The binder covered a patch of its target, a DUF3892 domain-containing protein, made up of one face of a helix, a neighbouring strand and an acidic loop. The binder was a nanobody, and it met this surface through its CDR2 and CDR3 loops.

Target sequence: MTKYYIYKVHYTDNHDQFDEVEVFRTIDGQKFSIKTTTKIKRDAMIEKMMAGVIFETIHQKFGSTKWYRGKEIIIDDDSYIKTESSVKKSDNLGRLPEY

Starting nanobody: QVQLVESGGGLVQPGGSLRLSCAASGSISRDYVMGWYRQAPGKQRELVAHITVGGSTKYADSVKGRFTISRDNAKNTVYLQMNSLKPEDTAVYYCNEQRVRRLGGGLIRYLGYGSWGQGTQVTVSS

All structures, and the effect of every edit on binding, were computed rather than measured. Residues are numbered sequentially along each chain, not by an antibody scheme. Each mutant was made from the best nanobody so far, called the parent, and compared with it.

The first mutant had leucine in place of Ile108, a CDR3 residue that made a backbone-to-backbone hydrogen bond with target Ile75 and leaned on target Asp77. What the edit did to predicted binding was leave it about as it was, and the parent stayed. Leucine kept the hydrogen bond but lost the packing against Asp77, which suggested that this packing mattered little.

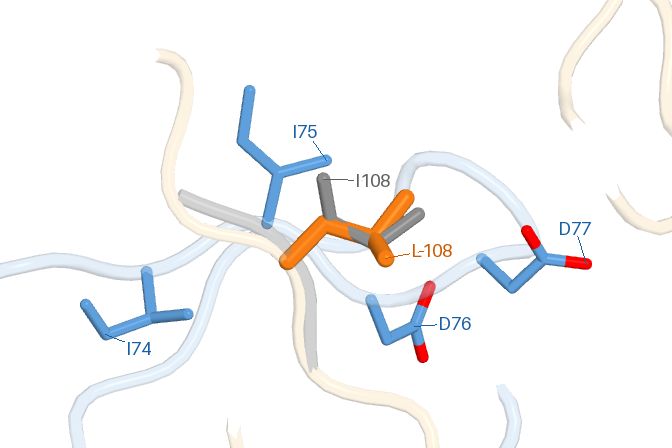
Leucine (orange) in place of Ile108 (gray), with target Ile74, Ile75, Asp76 and Asp77 in blue. In every panel, a dashed line is a polar contact in that particular model; the description keeps to bonds found in a majority of the models.

Next came asparagine in place of Ser56 in CDR2. The serine hydrogen-bonded to target Asp78 and to the backbone of target Asp77. The computed verdict was inconsequential, and the edit was not kept. Asparagine lost both bonds and only grazed Asp77, while binder Tyr113 gained a contact with target Met50, which may have offset the loss.

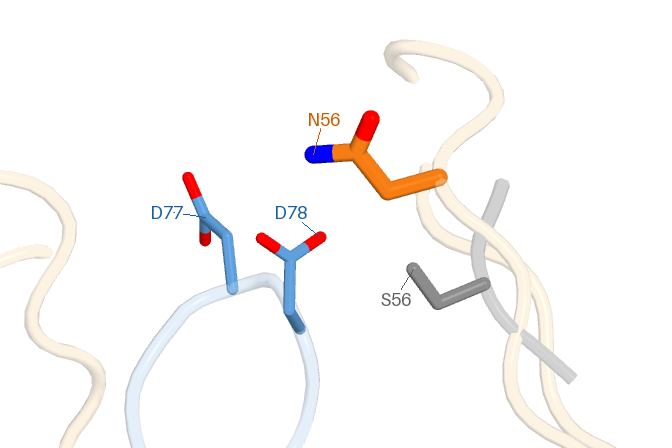
Asparagine in place of Ser56, with target Asp77 and Asp78.

Isoleucine was then put in place of Tyr110, whose ring lay against target Met50 and Ile75. This mutant was predicted to bind about as tightly as the parent, which was retained. Isoleucine reached the same hydrophobic partners, so an aromatic ring seemed dispensable. Elsewhere, new contacts with target Ser79 and Ile75 came with the loss of a salt bridge to target Asp43 and a hydrogen bond to the Met50 backbone.

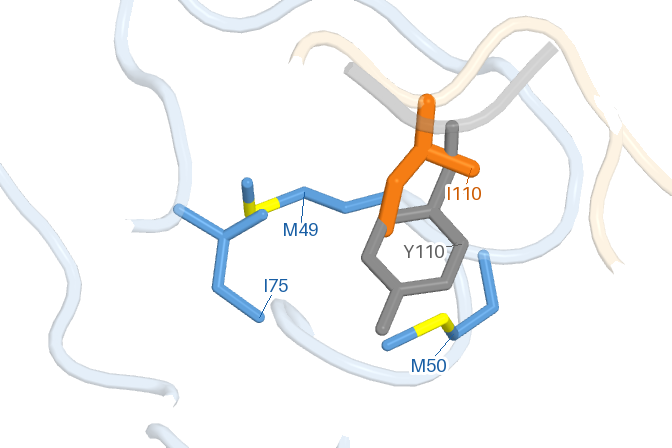
Isoleucine in place of Tyr110, with target Met49, Met50 and Ile75.

Another CDR3 mutant carried threonine in place of Gly112, which just brushed target Met50, Ala51 and Gly52. The predicted effect was to weaken binding, and the edit was dropped. The mutant could not be placed reliably on the target, so its contacts were unknown. A branched side chain may have crowded the end of the target helix or disturbed a loop shape that glycine allowed.

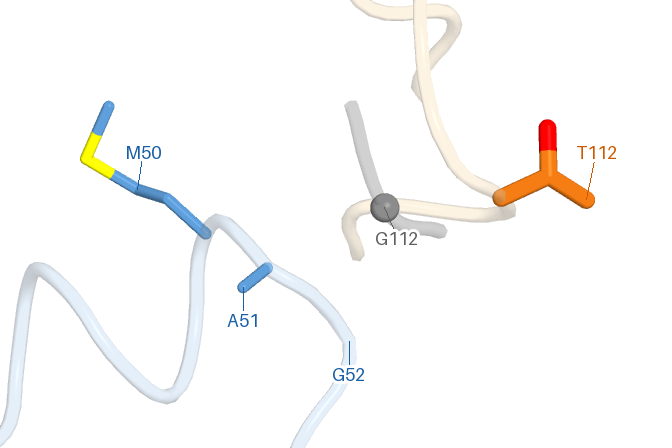
Threonine in place of Gly112, laid onto the parent's pose, with target Met50, Ala51 and Gly52.

A double mutant put tyrosine in place of Gly106 and phenylalanine in place of Arg109. The glycine shared a backbone hydrogen bond with target Asp77, and the arginine formed a salt bridge with target Glu72. The predicted verdict was detrimental, and neither edit was kept. No trustworthy arrangement of the complex emerged. Phenylalanine cannot form a salt bridge, which was one plausible cost, but the effects of the two edits could not be separated.

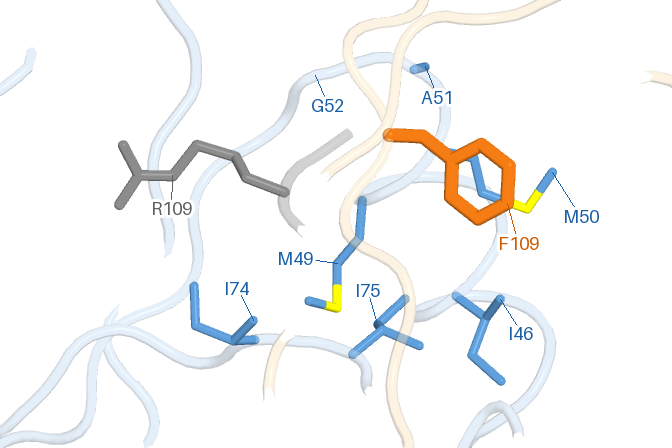
Phenylalanine in place of Arg109, laid onto the parent's pose, with target residues including Met49, Met50, Ile74 and Ile75.

Serine in place of Thr52 was paired with lysine in place of Gln98. The threonine hydrogen-bonded to target Asp77, while the glutamine rested on target Met50 and bonded to its backbone. The complex was predicted to hold together more tightly than the parent's, and this mutant became the parent.

Serine kept a hydrogen bond to Asp77 and also nestled against it. Lysine stayed on Met50 without the hydrogen bond, and binder Lys58 lost its salt bridge to target Asp43. A closer fit for serine, or added positive charge facing an acidic surface, might have helped, but neither edit was tested alone.

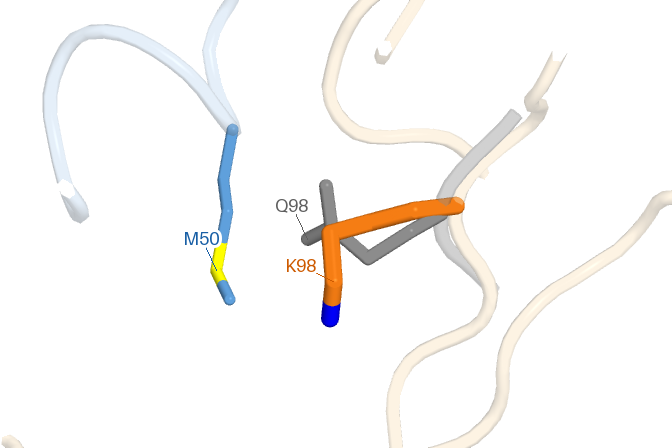
Lysine in place of Gln98, with target Met50.

The next mutant had proline in place of Gly55 and glutamine in place of Gly112. The first glycine lightly touched target Asp77, and the second skimmed target Met50, Ala51 and Gly52. What the pair did to modelled binding was weaken it, so the parent stayed. Proline still grazed Asp77, and glutamine grazed only Ala51. Binder Lys58 also no longer sat near the like charge of target Arg42. These contacts explained little, and either glycine may have been needed for the shape of its loop.

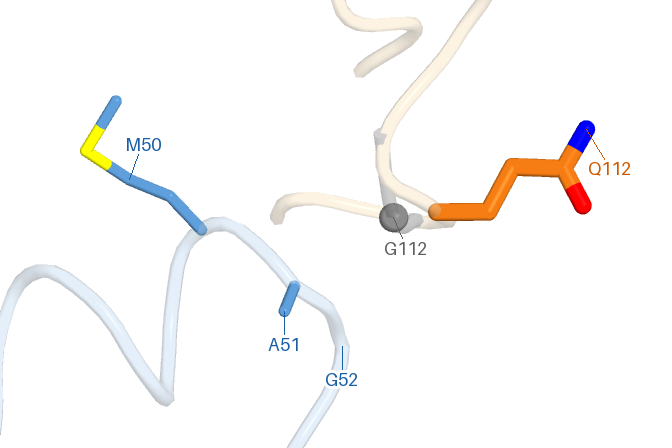
Glutamine in place of Gly112, with target Met50, Ala51 and Gly52.

Arginine was tried in place of Leu107, which sat against target Ile74, Asp76 and Ser85. The computed verdict was detrimental, and the leucine was retained. Arginine held only the Ile74 contact and made no salt bridge with Asp76. It apparently gave up compact hydrophobic packing without finding a partner for its charge.

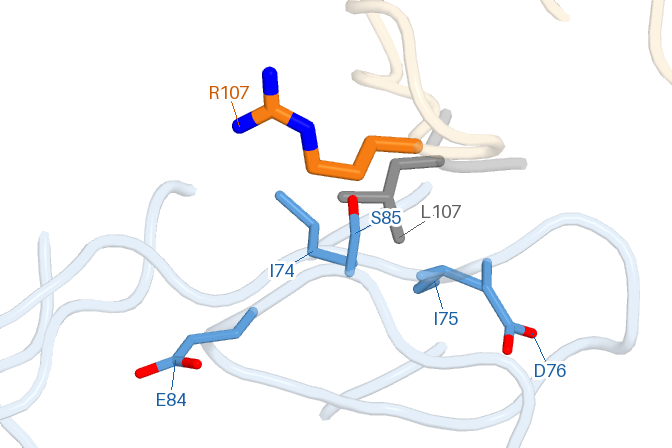
Arginine in place of Leu107, with target Ile74, Ile75, Asp76, Glu84 and Ser85.

Threonine in place of Gly112 came up again, now on the parent carrying Ser52 and Lys98. The glycine still made only faint contact with target Met50, Ala51 and Gly52. The mutant was predicted to bind far less tightly than the parent and was discarded. Again there was no dependable pose to inspect. The repeat suggested that this position needed glycine's small size or backbone freedom.

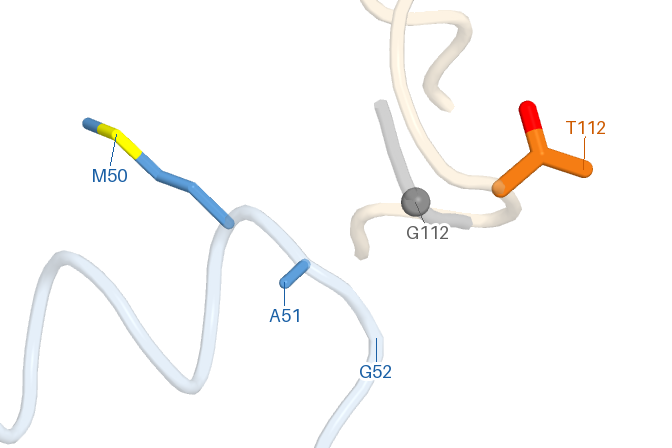
Threonine in place of Gly112, with target Met50, Ala51 and Gly52.

In CDR2, leucine went in place of Lys58, whose positive charge lay close to that of target Arg42. What the edit did to predicted binding was strengthen it, and it was carried forward. Leucine settled against Asp43 and Ile46 on the target helix. Nearby hydrogen bonds rearranged, with binder Gly54 now reaching the backbone of target Asp77, and binder Ser56 reaching target Ser79 and the Asp78 backbone. The gain probably came from exchanging charge repulsion for nonpolar packing.

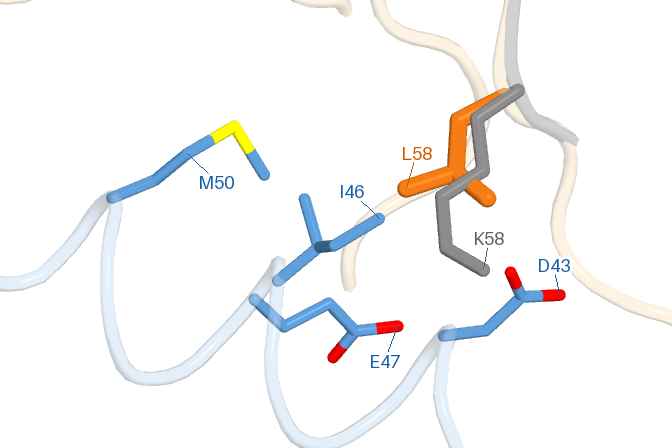
Leucine in place of Lys58, with the old binder laid onto the new pose beside target Asp43, Ile46, Glu47 and Met50.

Isoleucine in place of Leu58 was then combined with valine in place of Tyr110. The leucine touched target Asp43 and Ile46, and the tyrosine spanned target Met49, Met50 and Ile75. The predicted verdict was strongly detrimental, and both edits were dropped. Isoleucine kept Ile46 but traded Asp43 for target Ser79, which lost its hydrogen bond from binder Ser56. Valine kept the methionines but lost Ile75. Since isoleucine at binder position 110 had reached Ile75 and been tolerated, valine may have been too short, though the edit at 58 could also have been responsible.

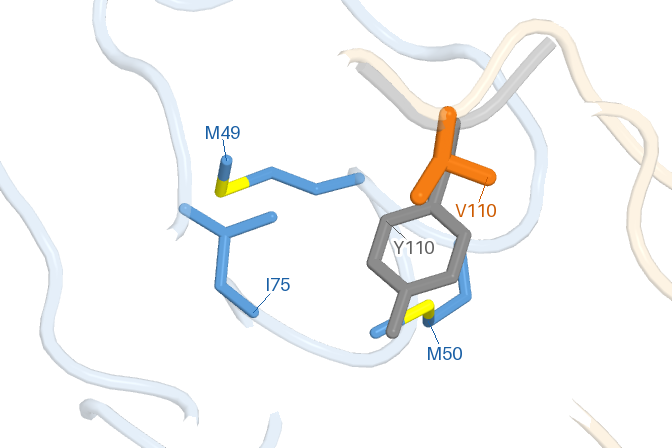
Valine in place of Tyr110, with target Met49, Met50 and Ile75.

The following mutant had arginine in place of Gly106, whose backbone hydrogen-bonded to that of target Asp77. Its complex with the target was predicted to be tighter than the parent's, and it became the new parent. Arginine lost the hydrogen bond and only skimmed Asp77, so direct contacts did not explain the gain. Longer-range attraction to the acidic loop, or a shift in CDR3, was possible.

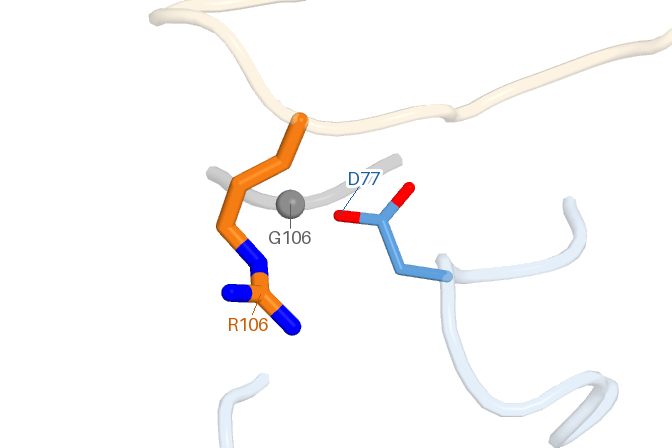
Arginine in place of Gly106, with target Asp77.

In CDR1, serine was put in place of Arg30, which had no consistent contact with the target. The edit left predicted binding essentially as it was and was not carried forward. Serine found no lasting contact either, as expected for a position outside the interface.

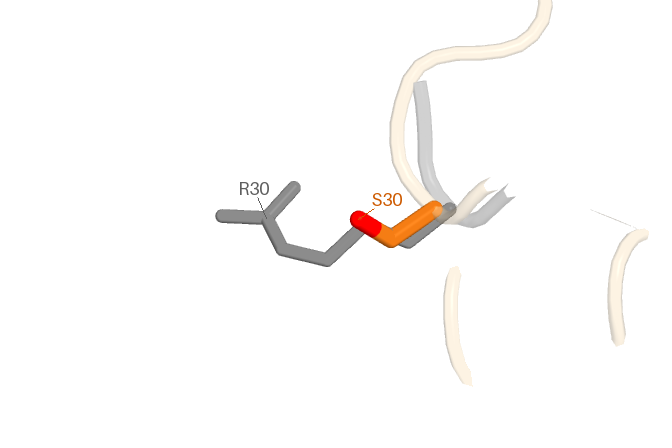
Serine in place of Arg30, with no target residue near enough to be drawn.

Arginine in place of Leu107 was revisited on the parent carrying Arg106, where the leucine lay against target Asp76 and Asp77. The computed verdict was strongly detrimental, and the parent stayed. The new side chain lay against target Ile74 and Ser85 instead. Binder Tyr110 lost target Met49, and binder Asp61 came near the like charge of target Asp43. Such distant changes suggested that the leucine helped to seat the whole nanobody.

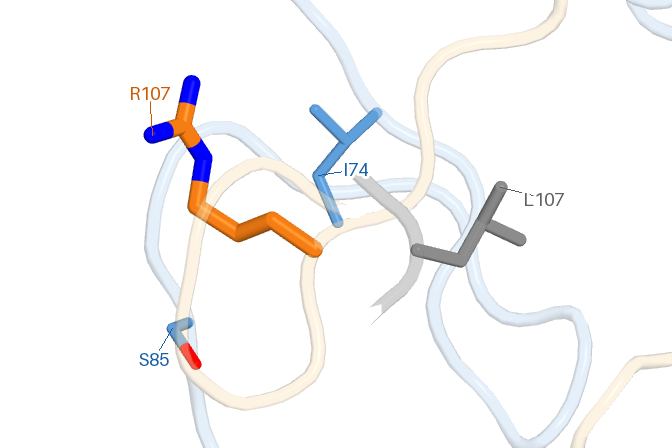
Arginine in place of Leu107, with the old binder laid onto the new pose beside target Ile74 and Ser85.

Glycine was tested in place of Ser52, which hydrogen-bonded to the backbone of target Asp77. The mutant was expected to bind less tightly than the parent and was set aside. Glycine lost that bond and merely brushed target Ser79. CDR3 gained contacts, including a salt bridge from Arg106 to target Asp76, but binder Leu58 came off the target helix and binder Lys64 lost its salt bridge to target Asp43. The hydroxyl shared by serine and threonine had probably helped to anchor CDR2.

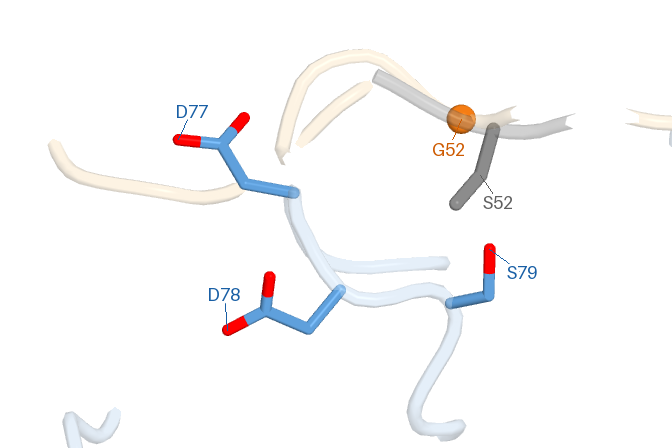
Glycine in place of binder Ser52, with target Asp77, Asp78 and Ser79.

Arginine in place of Gly54 was paired with methionine in place of Ile108. The glycine and isoleucine made backbone-to-backbone hydrogen bonds with target Asp77 and Ile75, respectively, and the isoleucine also rested on target Ile74. What these edits did to predicted binding was weaken it, and neither was kept. Both backbone bonds survived, and arginine lay along target Asp77 and Asp78, forming a salt bridge with the latter. Methionine, however, lost the Ile74 contact. That loss, or strain from replacing the glycine, may have outweighed the new salt bridge.

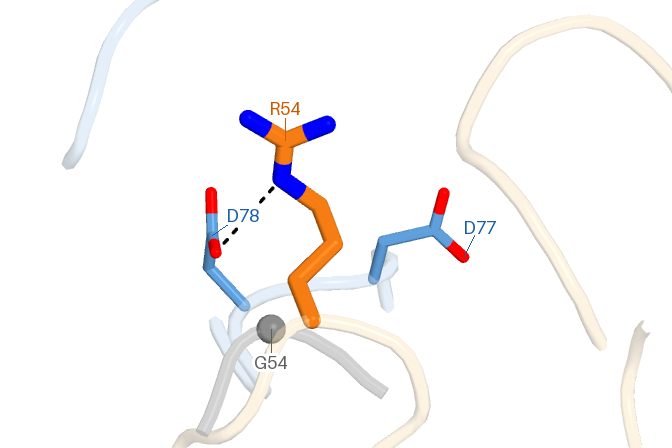
Arginine in place of Gly54, with target Asp77 and Asp78.

The best design overall carried serine in place of Thr52, leucine in place of Lys58, lysine in place of Gln98 and arginine in place of Gly106. It was predicted to bind far better than the starting nanobody, although confidence in its modelled interface was moderate.

Final nanobody: QVQLVESGGGLVQPGGSLRLSCAASGSISRDYVMGWYRQAPGKQRELVAHISVGGSTLYADSVKGRFTISRDNAKNTVYLQMNSLKPEDTAVYYCNEKRVRRLGGRLIRYLGYGSWGQGTQVTVSS

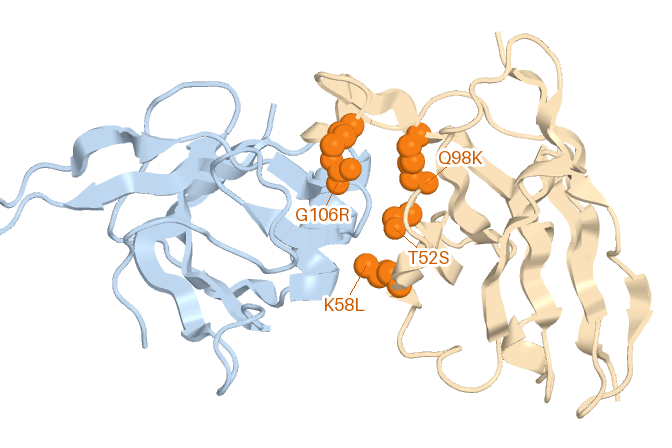
The whole final complex, with the target pale blue, the binder pale orange and the side chains that differ from the start as orange spheres.

Taken together, the predictions favored a binder that brought nonpolar packing to the target helix and hydrogen bonds to the strand and acidic loop. On the helix, they preferred leucine to lysine at binder position 58, against target Asp43 and Ile46. Target Met50 was surrounded by binder Leu47, His50, Lys98 and Tyr110, and position 110 appeared to need a hydrophobic side chain long enough to reach target Ile75 as well. Along the strand, the favored design kept leucine at 107 and the backbone bond from 108 to Ile75. At the loop, a small hydroxyl side chain at 52 and the backbone of Gly54 held target Asp77. Salt bridges from binder Lys64, Arg102 and Arg109 reached target Asp43, Asp77 and Glu72, respectively, though none of these binder residues was edited alone.

Positive charge was favored only in places, despite the acidic surface: arginine helped predicted binding at binder position 106 and hurt it next door at 107. The predictions also argued against replacing binder Gly112, removing the hydroxyl at 52, or leaving a positive charge beside target Arg42.